The binder covers a helix and a neighboring strand on a dynein light chain from Opisthorchiidae. The helix presents a tyrosine among acidic side chains, while the strand offers backbone hydrogen bonds.

Target sequence: MSEETQQRAVVKSAVMSEEMLNEAIYISADVVKKHKKQKKIAEEVKKAMDKKYGPTWHCVVGKDYGSFVTFDAKNLLFFYLDDQAILLFKRG

Starting nanobody: QVQLVESGGGSVQAGGSLRLSCVASGDSFSRLAVGWFRQAPGKEREGVAALRPSRGLEYYADSVKGRFTVSLDNAKNTVYLQMNSLKPEDTALYYCAADRSPRLLVVGESQAAYWGQGTQVTVSA

Here is the predicted structure of the unmutated complex.
């Protein structure tokens, strides 16, 4: 309840408008506050992005990993939120 | 309407530290999105750190991760950028920017409504 809720984002790779980037970070921050299981975080972030920007988003959450994906133009974000690596992209 | 004044720039050797300050008048930083940007000669301006105090959210560019820390002193209406382990590549004119928008001021070309005059940071090898 009275826990410090300071979160720290570090963007590793972004091919995304500044507006969408900011919104994706806010969505992810809210989801991480509510959920601790990585699969649930990925599910909820993907659902929120689909709702706001249309399908089809994909999300991967983990501690440390490499990734390489094909994505629809200007719809890729890879960032850390605290110790959680979050890959978010639109394809399909 | 909102005025921002940076201070704390200077010259330092690589590995050194500096603390930049940005004082606001006309509104409280607790209601603003705040960002630190820098521009080196011949380069585009880039975001280095940002803070959304109402959300408890900080942002850092990868190039400064672990070396720079942004913080807020509400009583003094001042945002700080603590810069540690400075490198020659950090040499730039550093700007404080703010906006009443709920958006976090992050990477790229910022459209913030309010900008400070900038403070020079020079890091020698």
């Amino acid at each position: 309840m009275s826990e410090e809720t300071q979160q720290r984002a570090v963007v590793k790779s972004a091919v995304m408008s500044e507006e969408m980037l900011n919104e994706a970070i806010y969505i992810s921050a809210d989801v991480v506050k509510k959920h601790k299981k990585q699969k649930k975080i990925a599910e909820e972030v993907k659902k929120a992005m689909d709702k706001k920007y249309g399908p089809t988003w994909h999300c991967v959450v983990g501690k440390d990993y490499g990734s390489f994906v094909t994505f629809d133009a200007k719809n890729l974000l890879f960032f850390y939120l605290d110790d959680q690596a979050i890959l978010l992209f639109k394809r399909g | 309407q909102v005025q921002l004044v940076e201070s704390g720039g200077g010259s330092v050797q690589a590995g050194g530290s500096l603390r930049l300050s940005c004082v606001a008048s006309g509104d409280s930083f607790s209601r603003l999105a705040v960002g630190w940007f820098r521009q080196a000669p011949g380069k585009e301006r880039e975001g280095v750190a940002a803070l959304r105090p109402s959300r408890g959210l900080e942002y850092y560019a990868d190039s400064v991760k672990g070396r720079f820390t942004v913080s807020l002193d509400n009583a003094k209406n001042t945002v700080y950028l603590q810069m540690n382990s400075l490198k020659p590549e950090d040499t730039a004119l550093y700007y404080c920017a703010a906006d009443r928008s709920p958006r976090l001021l992050v990477v790229g070309e910022s459209q913030a409504a309010y900008w400070g005059q900038g403070t020079q940071v020079t890091v020698s090898a």

Numbering runs sequentially along each chain, without an antibody scheme. Binder residues 56 to 60, spanning CDR2 and framework, pair with the target strand at Gln7 and Ala9, and both CDR2 and CDR3 reach target Tyr26. All structures and outcomes here are computed, not measured. Each round changes the current lead, initially this nanobody.

## Round 1: R55Y and L104G

Binder Arg55 rests on target Tyr26 and forms a salt bridge with Asp30. Leu104 also rests on Tyr26, with its backbone hydrogen-bonded to target Asn22 and Tyr26.

The variant is predicted to bind more tightly and becomes the current lead. Tyr55 lies against target Tyr26, Ala29 and Lys33 and hydrogen-bonds to Asp30. Gly104 makes little contact, but binder Leu105 and Tyr60 gain backbone bonds to target Asn22 and Val11, respectively. This comparison alone cannot credit either change.

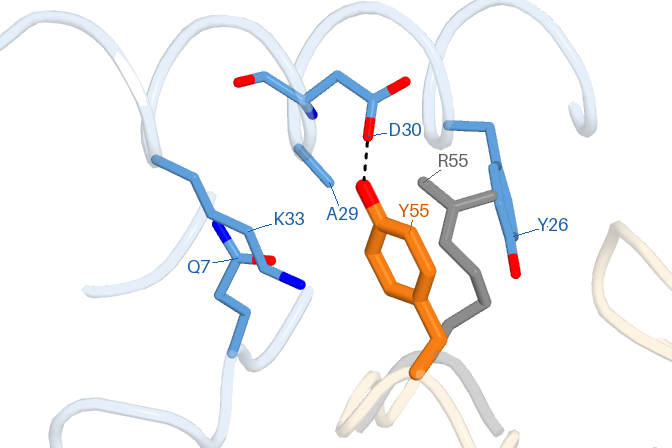
R55Y near target Tyr26, Asp30 and Lys33, with the old side chain gray, the new one orange and target residues blue. In every panel, a dashed line is a polar contact in that particular model; the discussion ignores those that don't recur across predictions.

## Round 2: L51R and L57I

Binder Leu51 only grazes target Gln6, whereas Leu57 sits against Gln7, Tyr26 and Ala29. The pair is computed to be strongly unfavorable, and the binder cannot be placed reliably. Either the added charge or the altered branching could be responsible.

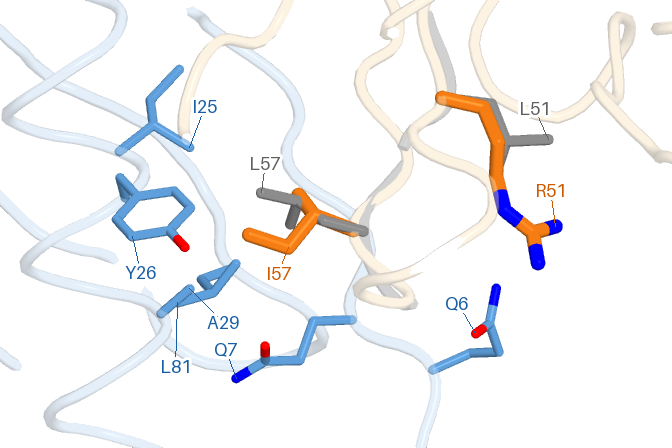
L51R and L57I with target Gln6, Gln7, Tyr26 and Ala29.

## Round 3: L57Y

This time only Leu57 changes, in its niche between target Gln7, Tyr26 and Ala29. Predicted binding is much weaker, with no dependable bound structure. A tyrosine ring is probably too bulky for this spot.

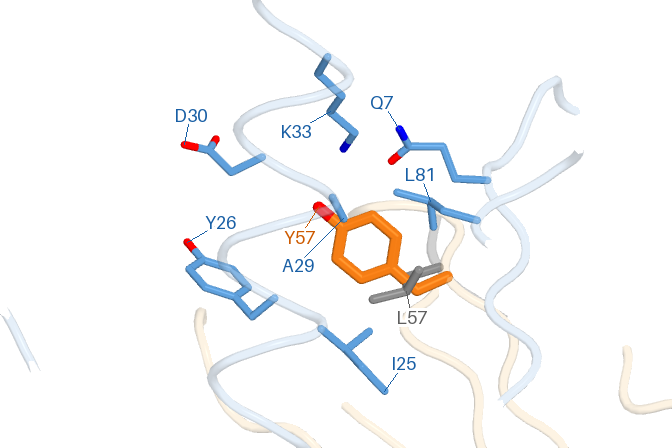
L57Y among target Gln7, Ile25, Tyr26 and Ala29.

## Round 4: L105R

Binder Leu105 hydrogen-bonds to target Asn22 through its backbone. With arginine here, the design is predicted to bind more weakly. Arg105 does form salt bridges with target Glu18 and Glu19, but binder Tyr55 loses its packing against Lys33, and Leu57 leaves Ala29. The new charge pairs may not repay the disturbance to CDR2.

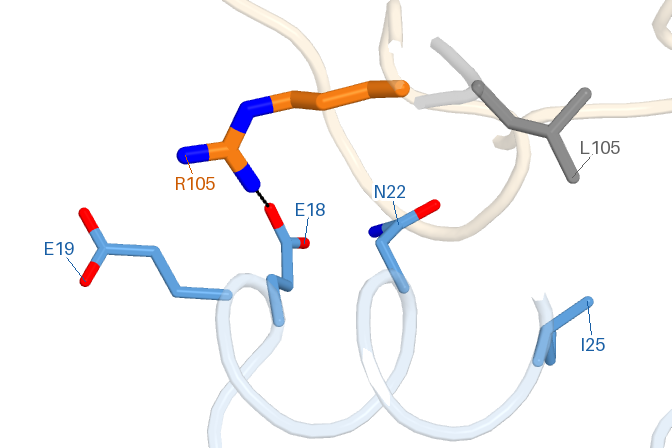
L105R beside target Glu18, Glu19 and Asn22.

## Round 5: Y55T and Y59R

Binder Tyr55 contacts target Tyr26, Ala29, Asp30 and Lys33, and Tyr59 covers target Val11. Replacing both is computed to be highly unfavorable and leaves the binding mode uncertain. Lost aromatic packing on helix and strand is a plausible cause, though the effects cannot be separated.

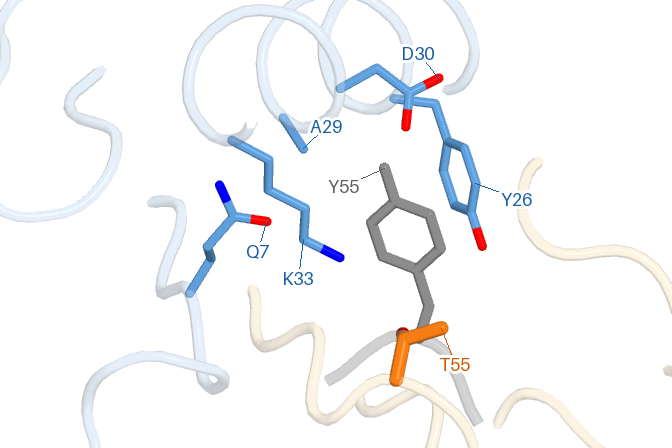
Y55T laid onto the earlier pose, near target Tyr26, Asp30 and Lys33.

## Round 6: L57V, G108N and S110L

Binder Leu57 occupies its niche by target Tyr26, while Gly108 skims target Glu18 and Ser110 hydrogen-bonds to it. The combination is predicted to bind more weakly, and it docks differently.

Val57 has no consistent contact, Asn108 meets target Asn22, Ile25 and Tyr26, and Leu110 pairs its backbone with target Ala9. CDR3 thus takes over surface that CDR2 occupies in the lead, apparently a poorer arrangement.

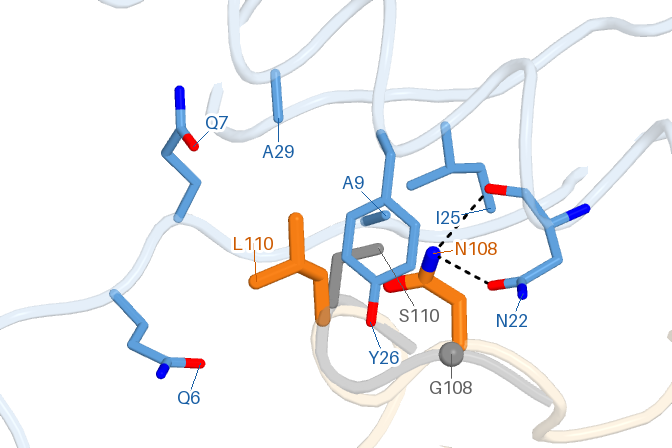
S110L and G108N near target Gln7, Ala9, Asn22 and Ile25, with the old binder laid onto the new pose.

## Round 7: R103M

Binder Arg103 lies against target Tyr26 and forms salt bridges with Glu23 and Asp30. Methionine is computed to be very unfavorable, giving no trustworthy placement. It keeps a long side chain but drops the charge, which suggests that pairing with the acidic helix matters here.

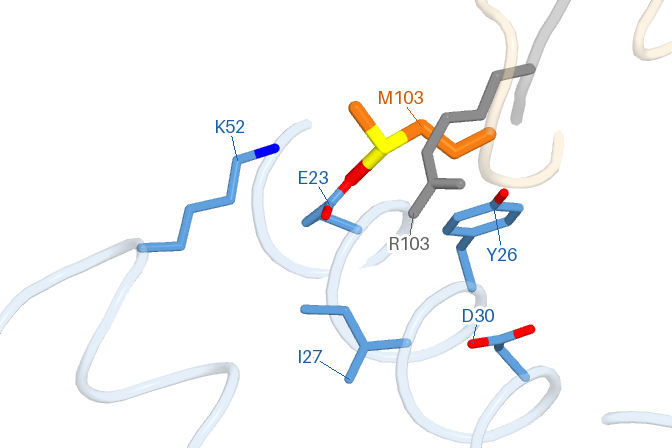
R103M with target Glu23, Tyr26 and Asp30.

## Round 8: Y55R

This change restores the starting arginine in place of Tyr55, which spreads over target Tyr26, Ala29 and Lys33 and hydrogen-bonds to Asp30. Tighter binding is predicted, making this the current lead.

Arg55 regains the Asp30 salt bridge, which seems to outweigh its closeness to positive target Lys33. The lead now differs from the start only by L104G, so that change accounts for the gain in round 1.

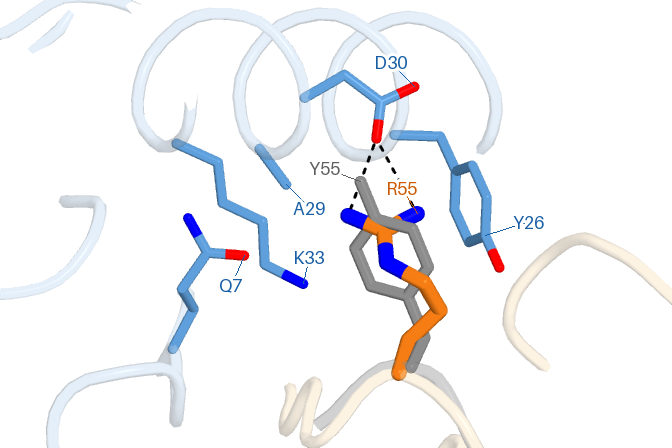
Y55R next to target Tyr26, Asp30 and Lys33.

## Round 9: E58Q

Binder Glu58 pairs its backbone with target Gln7 and Ala9 and forms a salt bridge with Arg8. Predicted binding is essentially unchanged, so the lead keeps glutamate. Gln58 retains the backbone bonds and still leans on Arg8, suggesting that the charge is dispensable.

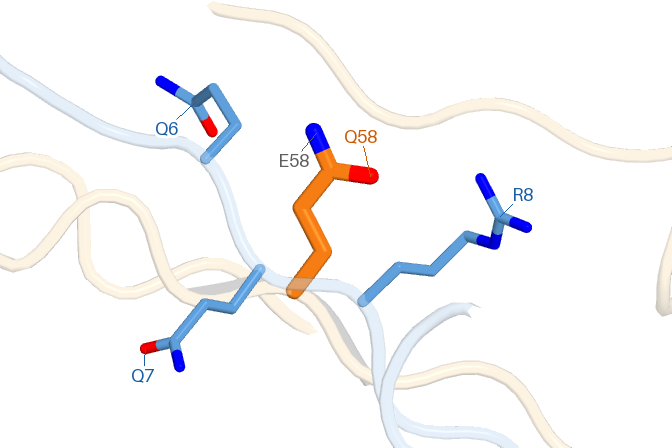
E58Q alongside target Gln6, Gln7 and Arg8.

## Round 10: L57T, E109H and Q111H

Binder Leu57 touches target Gln7, Tyr26 and Ala29. Glu109 brushes target Glu18, and Gln111 contacts both Glu18 and Asn22. The variant is predicted to bind far more weakly and has no reliable pose. Small, polar threonine may underfill the leucine's niche, but the histidines could also contribute.

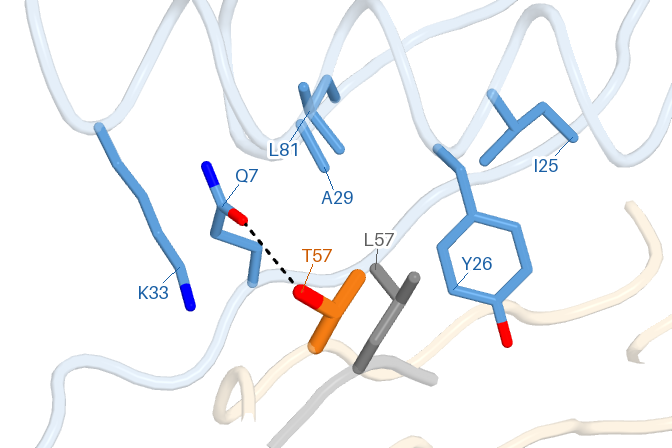
L57T among target Gln7, Tyr26 and Ala29.

## Round 11: R55H and E58I

Both binder residues make salt bridges, Arg55 with target Asp30 and Glu58 with target Arg8. Together the changes are computed to be strongly unfavorable.

His55 offers Asp30 a hydrogen bond instead, and Ile58 preserves the strand pairing. Since position 58 tolerates losing its charge, suspicion falls on the missing arginine, although isoleucine may carry its own cost.

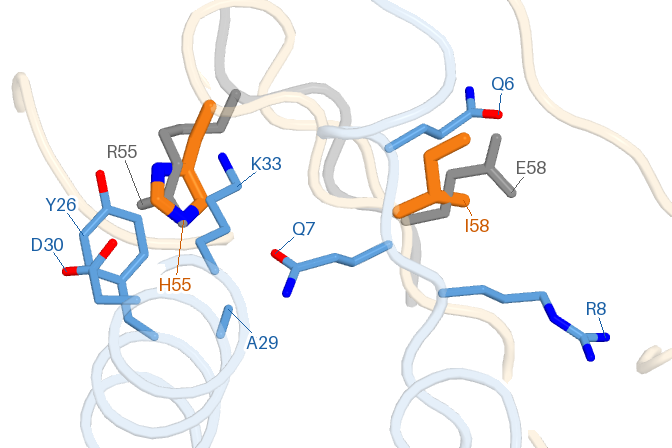
R55H and E58I with target Arg8, Tyr26, Asp30 and Lys33.

## Round 12: R55E and G56W

Binder Arg55 pairs with target Asp30, and Gly56 makes a backbone bond to target Gln7. The prediction is much weaker binding, even though Glu55 finds a salt bridge with target Lys33 and Trp56 lies against Glu4 and Gln6. An acid near Asp30 may be repelled, or tryptophan may strain a backbone suited to glycine.

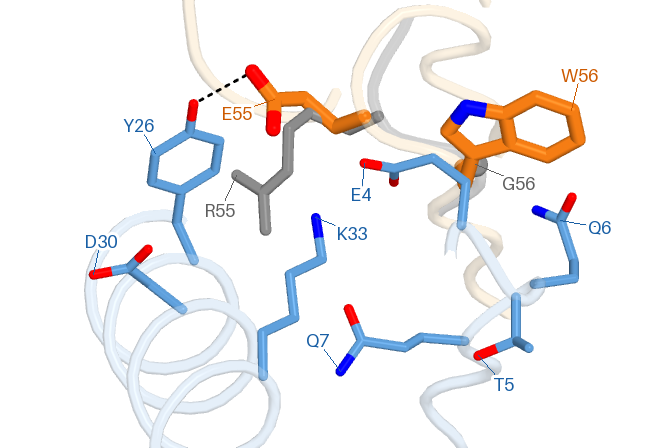
R55E and G56W near target Glu4, Gln6, Asp30 and Lys33.

## Round 13: L57F and G108D

Binder Leu57 nestles against target Gln7, Tyr26 and Ala29, while Gly108 hardly reaches Glu18. This pair is predicted to bind far more weakly, with no credible docking. Phenylalanine may crowd the niche, as tyrosine seems to, and aspartate may repel target Glu18.

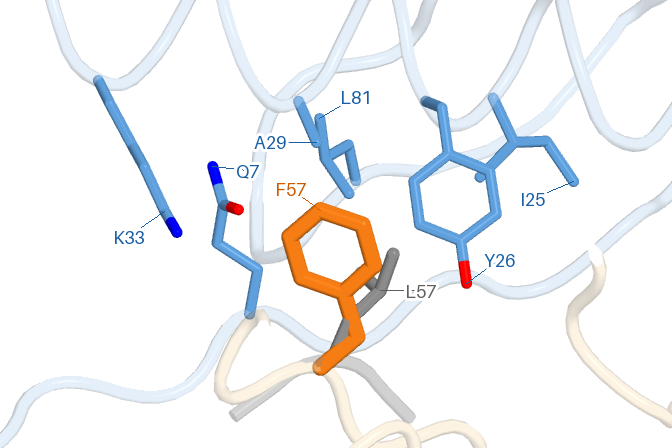
L57F beside target Gln7, Ile25, Tyr26 and Ala29.

## Round 14: S101R, G104H and L105I

Binder Ser101 has no lasting target contact. The backbones of Gly104 and Leu105 hydrogen-bond to target Tyr26 and Asn22, respectively. The set is computed to be favorable and gives a new current lead.

Ile105 keeps the Asn22 bond and adds packing against Tyr26, while His104 makes only glancing contact and Arg101 none that persists. Binder Arg103 gains a salt bridge with target Asp30, and Val107 meets target Leu21. CDR3 may sit better on the helix, but no single change can take the credit.

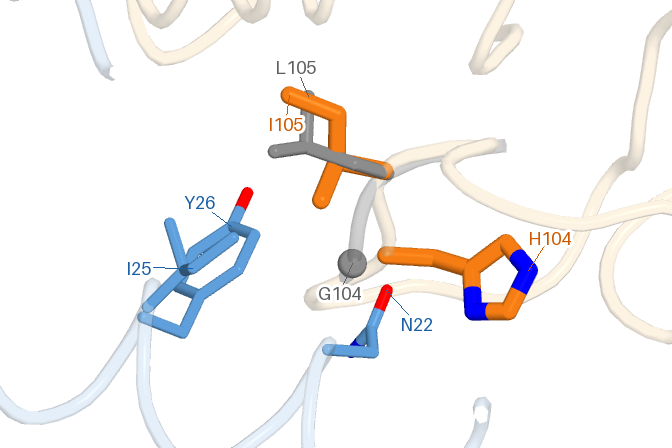
L105I and G104H with target Asn22, Ile25 and Tyr26.

## Round 15: P53A, E58Q and R100S

Of these binder residues, only Glu58 steadily contacts the target, along Gln7 to Ala9. Computed binding stays about level, and the lead stands. Gln58 maintains the backbone pairing while Ala53 and Ser100 remain unengaged, which probably explains the tolerance.

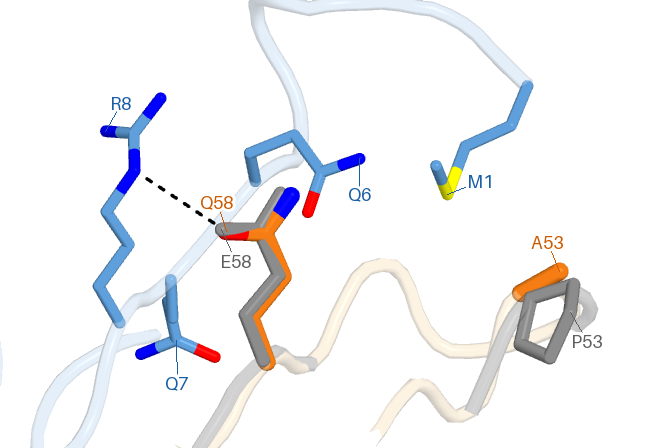
E58Q and P53A with target Gln6, Gln7 and Arg8.

## Round 16: E58Q, R100S and P102R

Binder Glu58 runs along the target strand, whereas Arg100 and Pro102 have no stable partner. Again the prediction hardly moves, and the changes are not kept. Gln58 still pairs with the strand, and neither Ser100 nor Arg102 engages the target, so relocating a positive charge this way appears to add nothing.

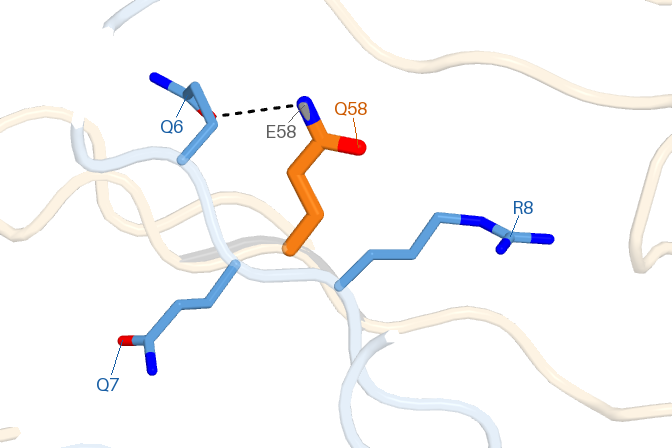
E58Q next to target Gln6, Gln7 and Arg8.

## Round 17: L57I

In the current lead, Leu57 rests against target Gln7 and Tyr26. Its isomer is predicted to bind more weakly. Ile57 touches Tyr26 and Ala29 but gives up Gln7, so branching closer to the backbone may fit less well between strand and helix.

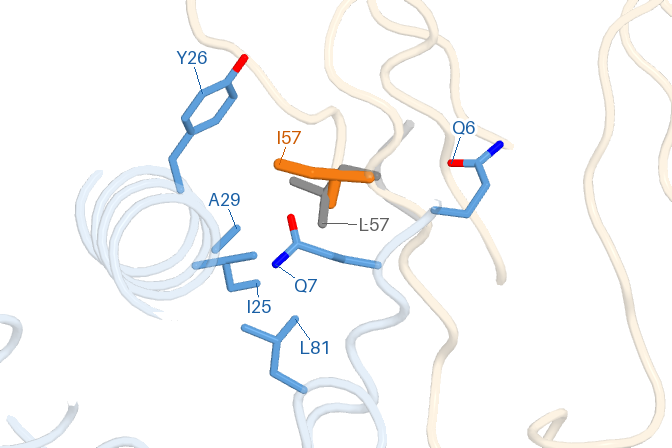
L57I among target Gln7, Tyr26 and Ala29.

## The resulting design

The best design is the round 14 lead, which carries S101R, L104H and L105I relative to the start and is predicted to bind much more tightly than that design, with a confidently modelled interface.

Final sequence: QVQLVESGGGSVQAGGSLRLSCVASGDSFSRLAVGWFRQAPGKEREGVAALRPSRGLEYYADSVKGRFTVSLDNAKNTVYLQMNSLKPEDTALYYCAADRRPRHIVVGESQAAYWGQGTQVTVSA

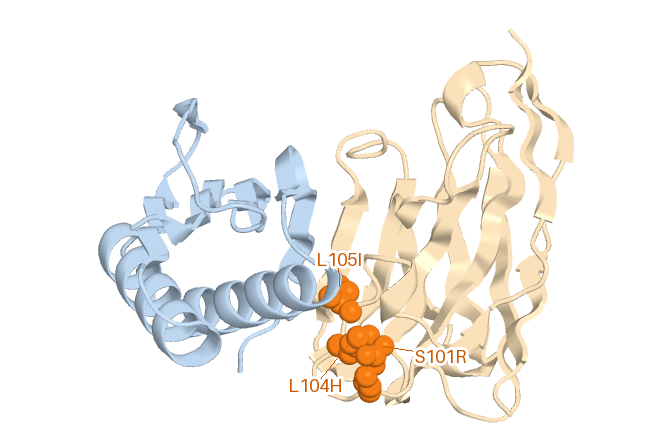
The whole final complex, with the target pale blue, the binder pale orange and side chains that differ from the start as orange spheres.

Along the target strand, the predictions favor backbone pairing from binder Gly56, Glu58 and Tyr60 to Gln7, Ala9 and Val11, with glutamine equally acceptable at 58. Between strand and helix they favor leucine at 57: isoleucine and tyrosine each fare worse alone, as does every combination that replaces it.

On the helix, they favor arginines at binder positions 55 and 103, facing target Asp30 and, for Arg103, Glu23. Glycine is preferred to leucine at 104, and His104 with Ile105 and Arg101 does better still as a set. The changes to avoid are those that remove either of the two interface arginines, reshape position 57, or gain salt bridges at the expense of CDR2 packing.